The binder covered a surface where a helix meets the edge of a β-sheet on an antibiotic biosynthesis monooxygenase from Actinomycetota, shown here as what may be a single domain. Structures and outcomes alike were computed, with nothing measured at the bench.

The target sequence was: MSGRIMFATMKTQPGKRAALVEAFAQMFESAAGEDGTLAYVLVEADDDPDTLYMWEHYTDQAAMDTHMASDALAALHGALGEYLADGGAVTGTIVRSI

The starting binder, a 125-residue nanobody, was: QVQLQESGGGTVQPGGSLKLSCSAAPEIARNIEVMGWFRQAPGQEREFVAGILWESGTTYYADSVKGRFTISRDNAMNAVYLQMNSVKAEDTAVYYCAAWVVRRRGGSMSFRVYWGQGTQVTVSS

Modelled complex:
């Protein structure tokens, strides 16, 4: 299946990883209702207690734009400063999958 | 180096008003997506107060301050303000300005939260 992906790394404030995971709960409920969001996967890093990864799969760019404009994400961004220190993301297009 | 500078803190009577200001250094100002205010009272965790999306101007408030506090921005001055009205004893705290900064290059982005040093607000009767 083709589509757009986003692969994100989030570095949390020291000791705040579990709190940030909990803060994502409402975002996951919202994402579950987005028809164009095919996967939304939050991952705790094995060897770094202050790192989370996010893997996101969207049907197309418009679906990604819809998710990025959602009220749930905006609300999460308003609260993230207490939990998140920095991070980054890359995007791409799937060229092959099984 | 200081990237966010708060001002305007002080002592105010219950029911009174106070306005806080926060300015962003040029190094981060061009890439701000969200600015906001948090506060921390003695013995408490830091809590969200109010936020504003930089481009749209959309605002968000903690329930405890809705109707009493107003966040606003001045994009030309790279500043955010918190108008505190009808203040209560429970509003006593150190108030911190925060900025969510995003830099995009091609198909990647980086993001970081910057914090100010804090300004004390004391509501005393």
């Amino acid at each position: 299946m083709s589509g757009r992906i986003m692969f994100a790394t989030m570095k949390t404030q020291p000791g705040k990883r579990a709190a940030l995971v909990e803060a994502f709960a409402q975002m996951f409920e919202s994402a579950a209702g987005e028809d164009g969001t095919l996967a939304y996967v939050l991952v705790e890093a094995d060897d770094d207690p202050d790192t989370l990864y996010m893997w996101e799969h969207y049907t197309d760019q418009a679906a990604m734009d819809t998710h990025m404009a959602s009220d749930a994400l905006a609300a999460l961004h308003g609260a993230l400063g207490e939990y998140l220190a920095d991070g980054g993301a890359v995007t791409g297009t799937i060229v092959r999958s099984i | 180096q200081v990237q966010l500078q708060e001002s305007g803190g002080g002592t105010v009577q219950p029911g009174g008003s106070l306005k806080l200001s926060c300015s962003a250094a040029p190094e981060i100002a061009r890439n701000i997506e969200v600015m906001g205010w948090f506060r921390q009272a003695p013995g408490q965790e830091r809590e969200f107060v109010a936020g504003i999306l930089w481009e749209s101007g959309t605002t968000y408030y903690a329930d405890s301050v809705k109707g009493r506090f107003t966040i606003s921005r001045d994009n030309a001055m790279n500043a955010v303000y918190l108008q505190m009205n009808s203040v209560k004893a429970e509003d006593t705290a150190v108030y911190y300005c925060a900025a969510w900064v995003v830099r995009r290059r091609g198909g990647s982005m980086s993001f970081r939260v910057y914090w100010g040093q804090g300004t004390q607000v004391t509501v005393s009767s």

Numbering runs sequentially along each chain, without an antibody scheme. All mutations were in the binder, and each candidate was built on and compared with the incumbent, the best design up to that point. The starting nanobody could not be placed reliably on the target.

The first candidate, S to R at position 110 in CDR3, left predicted binding essentially unchanged. Neither version settled into a dependable orientation, so there were no contacts to interpret, and the starting design stayed.

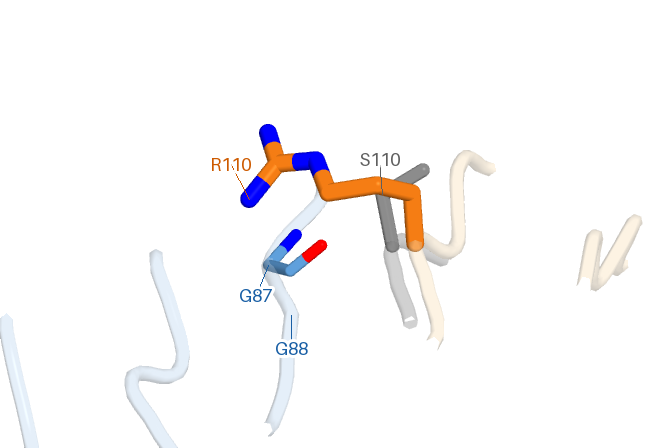
S to R at position 110 near target G87 and G88, with the old side chain gray, the new one orange and target residues blue, as in all close-ups. Throughout, dashed lines are the polar contacts of just the one model drawn; the text goes by what most predictions agree on, which may be fewer bonds.

V to W at position 113, also in CDR3, outperformed the start in silico and became the incumbent. A defined complex emerged, with the indole lying against target H77, L80 and G81. Glycine leaves an open patch on a helix face, which a broad ring could plausibly cover where valine fell short.

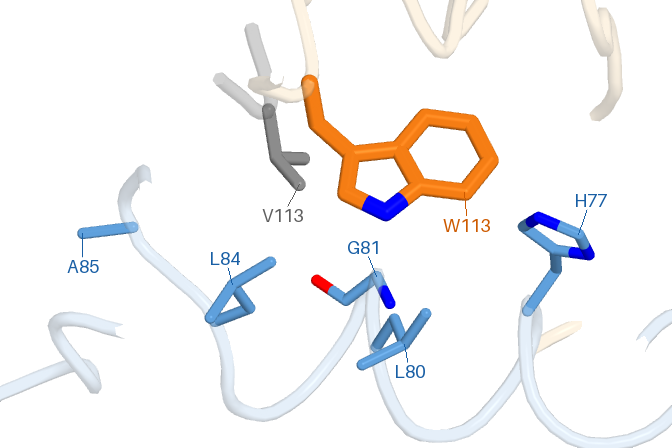
V to W at position 113, with target H77, L80, G81, L84 and A85.

V to L at position 34 in CDR1 was predicted to weaken binding. Both side chains touched target H77, but binder Y60 lost its hydrogen bond to the backbone of target A74. The longer leucine may have nudged the neighbouring loop out of position.

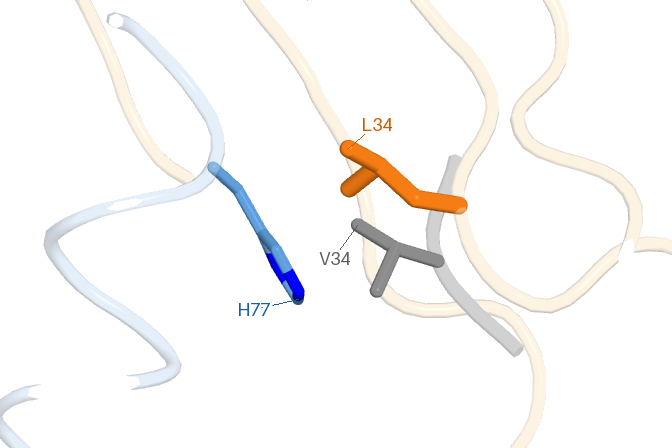
V to L at position 34, with target H77.

Pairing M to I at position 109 with W to V at position 113 brought a large predicted loss. The complex became uncertain again. M109 had rested on target A89 and hydrogen-bonded to it backbone to backbone. Giving up the tryptophan could have been enough to explain the result, so little could be said about isoleucine.

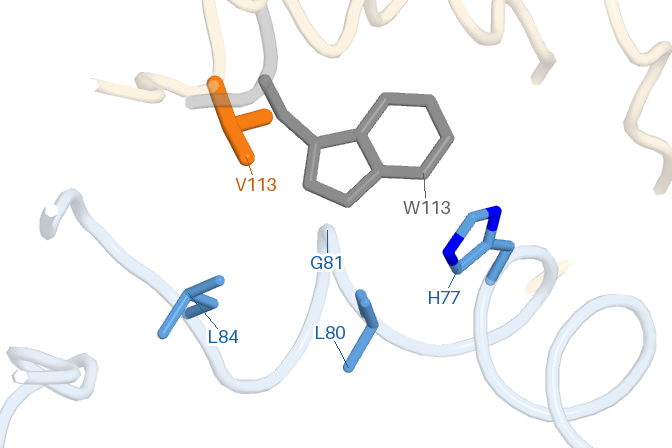
W to V at position 113, with target H77, L80, G81 and L84.

The candidate with G to Y at position 107 and F to N at position 111 underperformed badly in silico. It had no reliable placement. In the incumbent, these CDR3 residues paired through their backbones with target T91 and G87, respectively, like an extra strand on the sheet. The F111 ring also lay against target M10, L84, G87 and G88, a largely nonpolar site that asparagine would probably fill poorly, although either mutation could have been responsible.

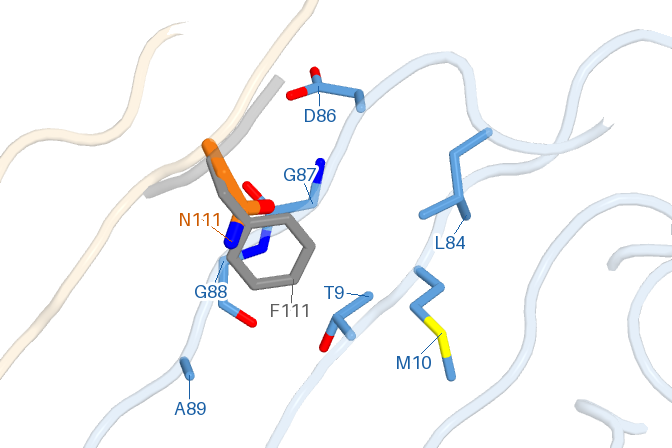
F to N at position 111, with target T9, M10, L84 and D86 through A89.

W to T at position 100, together with F to H at position 111, was expected to give a much weaker binder. No trustworthy arrangement remained. W100 in CDR3 had covered target H77, L80 and L84, so two neighbouring hydrophobic contributors became smaller and more polar at once, and their effects could not be separated.

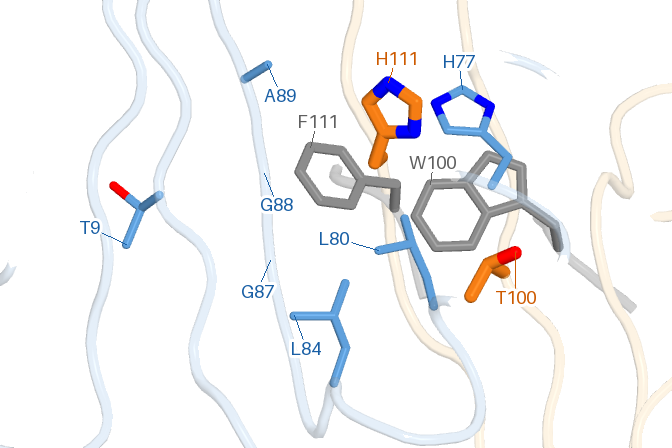
W to T at position 100 and F to H at position 111, with target residues including H77, L80, L84 and G87.

Y to H at position 60 in CDR2 produced a predicted loss. Tyrosine had touched target A74 and hydrogen-bonded to its backbone, whereas histidine sat by G78 and A79. The binder seemed to shift: its F48 reached target G81 and its W113 engaged L84 and A85, but its V34 and W100 left H77, and its E45 lost a salt bridge to target K16. The new contacts apparently did not compensate.

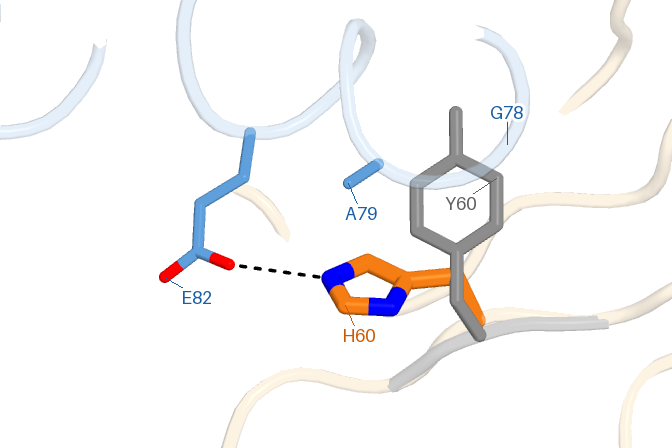
Y to H at position 60, with target G78, A79 and E82 and the old binder laid onto the new pose.

Combining W to V at position 100 with W to N at position 113 was predicted to weaken binding severely. With both indoles removed from the target helix around H77 and L80, the binder had no convincing position. Lost nonpolar coverage was the likely cause, though neither mutation was isolated.

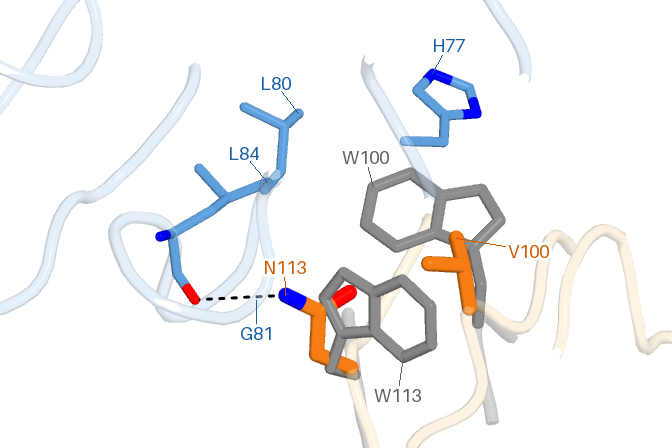
W to V at position 100 and W to N at position 113, with target H77, L80, G81 and L84.

Y to I at position 60 and G to S at position 107 together gave a predicted gain, and both were carried forward. Isoleucine kept the contact with target A74 without the hydrogen bond, which was evidently dispensable, while serine preserved the backbone bonds to target T91. Binder W113 gained a backbone pairing with target A85, and binder W100 left L80. Serine may have steadied the strand by being less flexible than glycine, but the credit belonged to the pair.

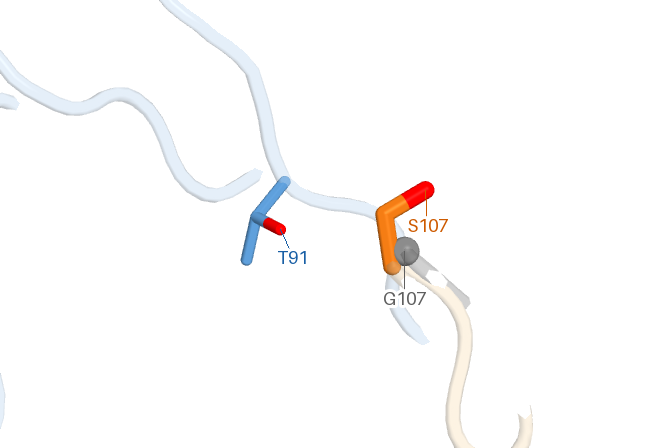
G to S at position 107, with target T91.

L to R at position 53 in CDR2 underperformed the new incumbent in silico. Leucine had rested on target A74; arginine kept that contact, reached A69 and hydrogen-bonded to the backbones of M68 and S70. Binder W100 regained target L80, and W113 traded its hydrogen bond to L80 for one to H77, while binder F38 and F111 lost target E82 and D86, respectively. The new polar bonds may not have repaid this rearrangement and the cost of partly burying a charge.

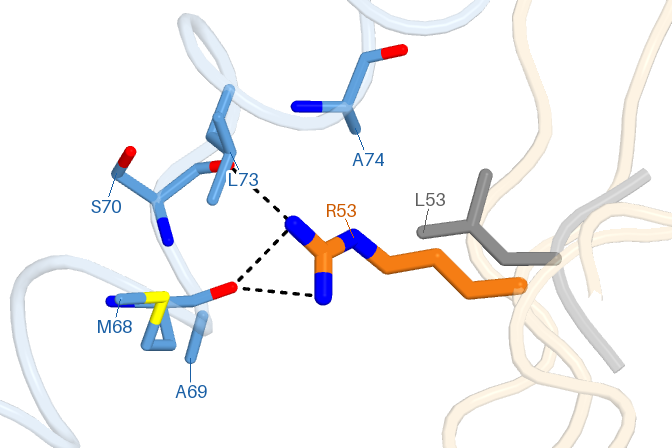
L to R at position 53, with target M68, A69, S70, L73 and A74.

A large predicted loss followed S to Q at position 110 with F to N at position 111. The complex could no longer be modelled with confidence. S110 had only grazed target G87 and G88, so suspicion fell mainly on the removal of the well-embedded phenylalanine.

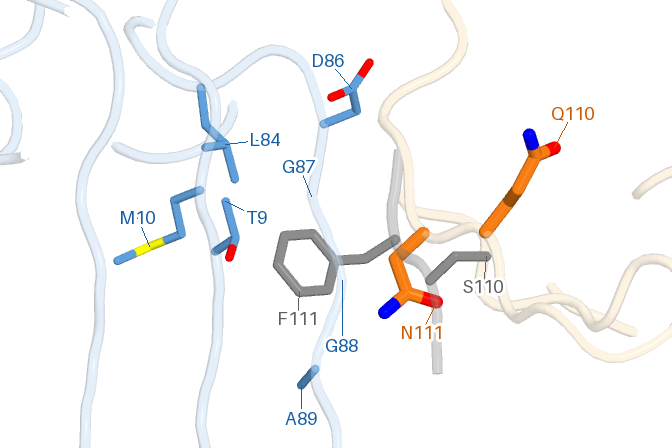
S to Q at position 110 and F to N at position 111, with target residues including M10, L84, G87 and G88, the variant laid onto the earlier design's pose.

S to L at position 108 plus W to S at position 113 was expected to make a far weaker binder. Its orientation was unresolved. S108 had merely brushed target A89 and V90, whereas W113 had covered L80 and G81 and hydrogen-bonded to the backbones of L80 and A85. Losing the indole was the likelier explanation.

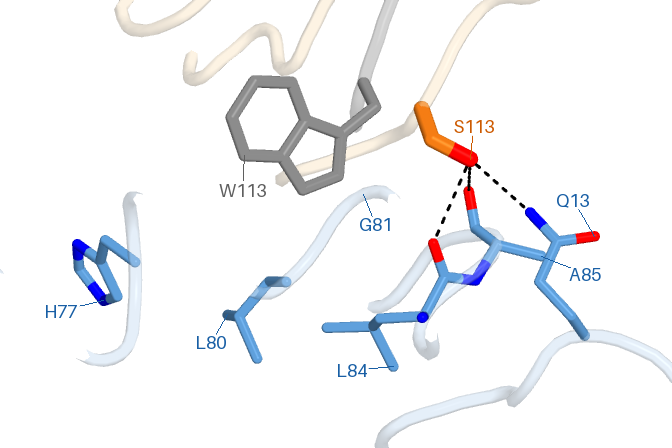
W to S at position 113, with target Q13, H77, L80, G81, L84 and A85.

W to L at position 100 with S to T at position 108 was predicted to strengthen binding, and this candidate took over as incumbent. Tryptophan had contacted target H77 and L84, while leucine only skimmed H77. Threonine, a β-branched residue well suited to strands, now sat firmly against target V90. Binder L53 also reached target H77, though binder F38 left G78. A snugger strand may have contributed, as may extra room beside the helix; either way, W100 had not been essential.

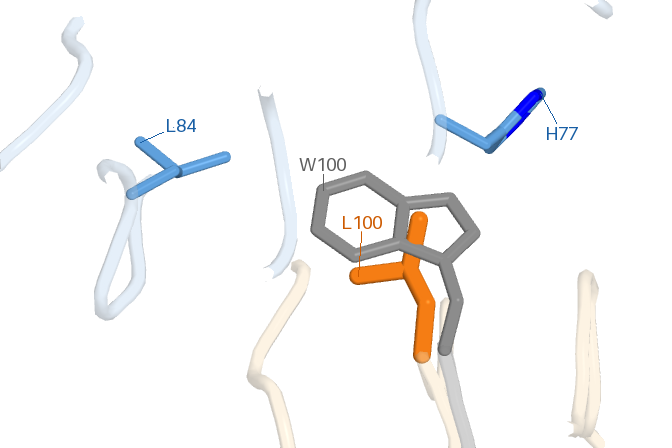
W to L at position 100, with target H77 and L84.

With S to W at position 107, the candidate was expected to be a weaker binder. The backbone pairing with target T91 survived, but a further hydrogen bond to T91 disappeared, despite binder M109 gaining contact with target M6. Since glycine and serine had both supported that bond, bulk probably disturbed this end of the strand.

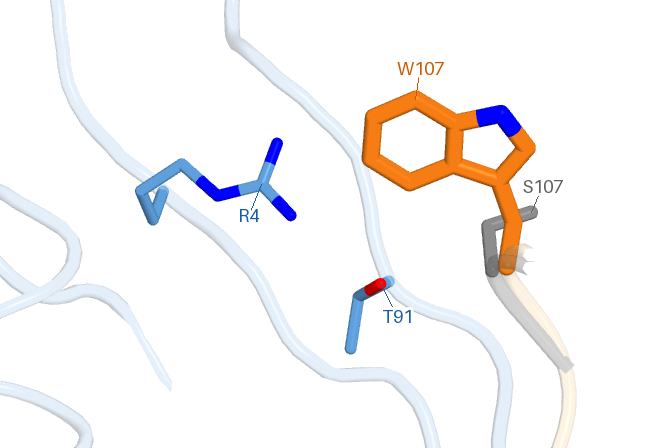
S to W at position 107, with target R4 and T91.

L to F at position 100 and F to Y at position 111 jointly underperformed by a wide margin in silico. F100 made only glancing contact with target L84. Y111 kept the pairing with target G87 and hydrogen-bonded to the backbone of T9, but lost M10. Binder F48 and L53 also came away from target E82 and H77, respectively. The hydroxyl may have kept the ring from seating properly, although F100 could have shared the blame.

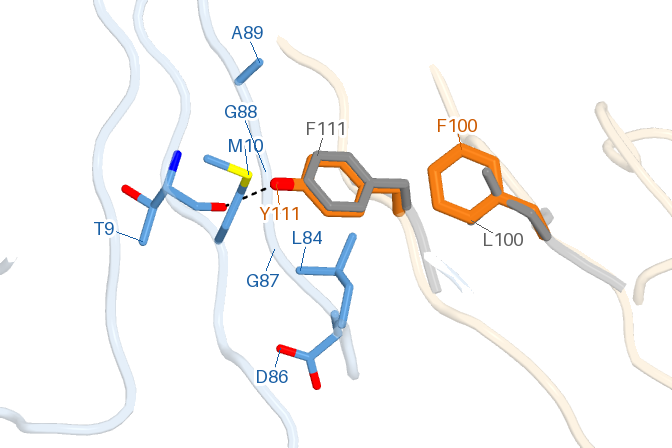
L to F at position 100 and F to Y at position 111, with target residues including T9, M10, L84 and G87.

V to I at position 34 alongside F to A at position 111 was predicted to weaken binding sharply. No credible complex was found. Valine had touched target H77, and isoleucine was a modest change; alanine, by contrast, would have emptied the site between target M10 and L84, making it the stronger suspect.

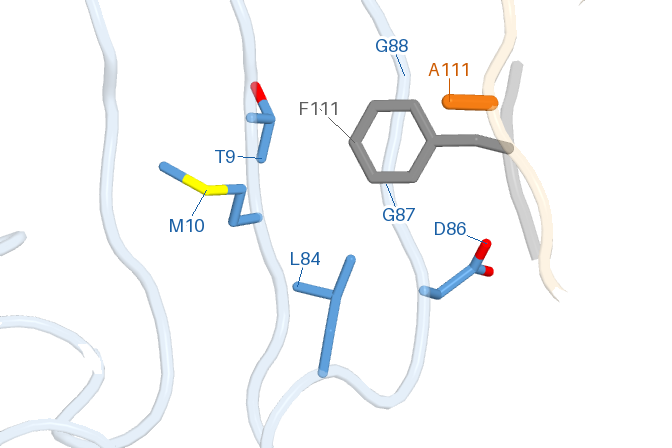
F to A at position 111, with target T9, M10, L84 and D86 through G88.

On its own, F to W at position 111 caused a large predicted loss. Tryptophan retained the backbone pairing and the contacts with target L84, D86, G87 and G88 but, like tyrosine, missed M10. This single mutation suggested that the site selected for the size and shape of a phenyl ring, beyond aromatic character alone.

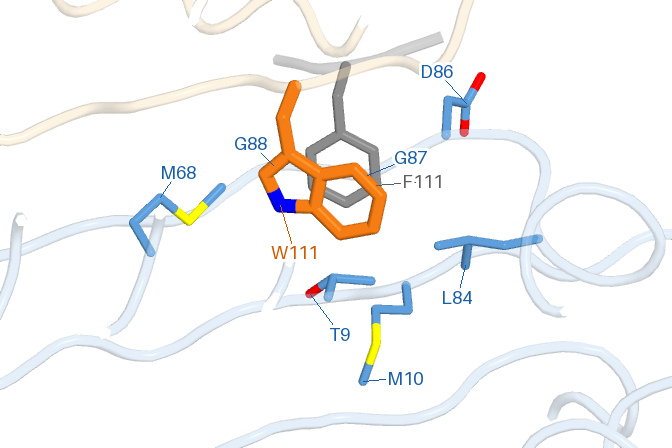
F to W at position 111, with target T9, M10, M68, L84 and D86 through G88.

The candidate carrying L to R at position 53 and T to P at position 59 was expected to bind far more weakly. Arginine kept target A74 and hydrogen-bonded to the backbone of M68, but gave up leucine's contact with H77. Position 59 made no lasting target contact in either form. Arginine alone had already been unfavourable on an earlier incumbent, and proline may have added strain within CDR2.

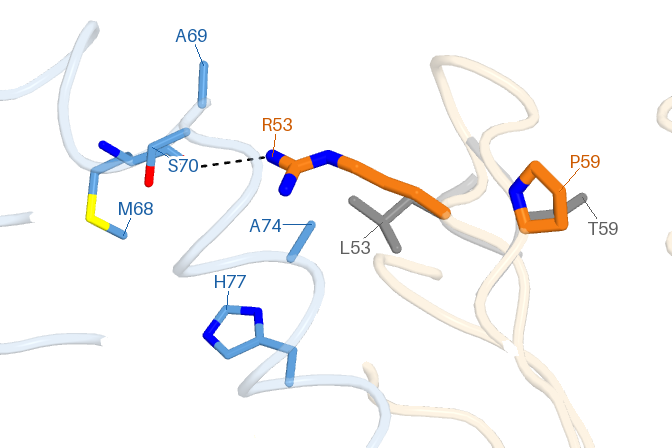
L to R at position 53 and T to P at position 59, with target M68, A69, S70, A74 and H77.

T to Y at position 108 with F to K at position 111 heavily underperformed in silico. The binder again lacked a dependable placement. Tyrosine replaced the compact contact with target V90, while lysine put a charge where the phenyl ring had met M10 and L84. Either could have disrupted the strand.

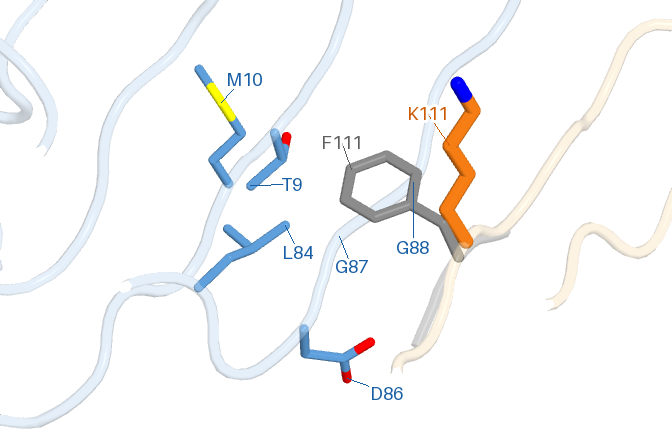
F to K at position 111, with target T9, M10, L84 and D86 through G88.

The best design overall carried I60, L100, S107, T108 and W113. It was predicted to bind far better than the start, with moderate confidence in the modelled interface.

Its sequence was: QVQLQESGGGTVQPGGSLKLSCSAAPEIARNIEVMGWFRQAPGQEREFVAGILWESGTTIYADSVKGRFTISRDNAMNAVYLQMNSVKAEDTAVYYCAALVVRRRGSTMSFRWYWGQGTQVTVSS

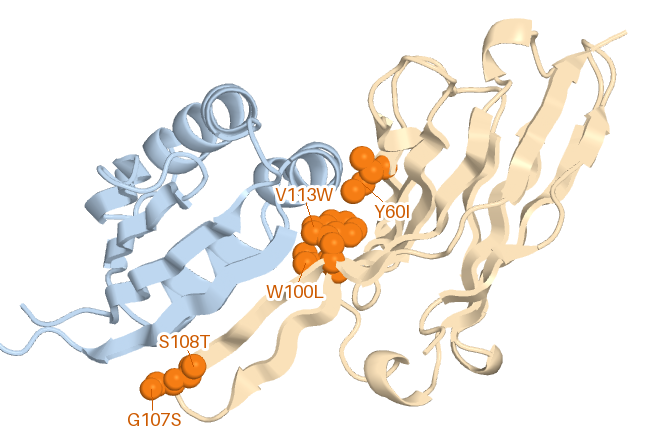
The whole final complex, with the target pale blue, the binder pale orange and side chains that differ from the start as orange spheres.

The predictions favored a CDR3 running along the target's sheet edge, with binder positions 107, 109, 111 and 113 pairing through their backbones with target T91, A89, G87 and A85. Two side chains stood out: phenylalanine at 111, fitted between target M10 and L84, and tryptophan at 113, spread over L80, G81 and L84. A small residue suited position 107, and threonine at 108 sat well against V90.

Along the target helix, the favored side chains were moderately sized and nonpolar, with binder V34 on H77 and L53 on A74 and H77. Isoleucine at 60 and leucine at 100 were accommodated, though each arrived with a partner mutation. The framework completed the modelled interface, with binder F38, F48 and W115 around target G78, G81 and E82, and binder E45 forming a salt bridge with target K16.

The predictions argued against replacing F111, even with another aromatic, and against shrinking W113, adding bulk at 34 or 107, or putting arginine at 53. New hydrogen bonds often came with predicted losses, so close nonpolar fit and an intact backbone pairing appeared to matter more on this surface.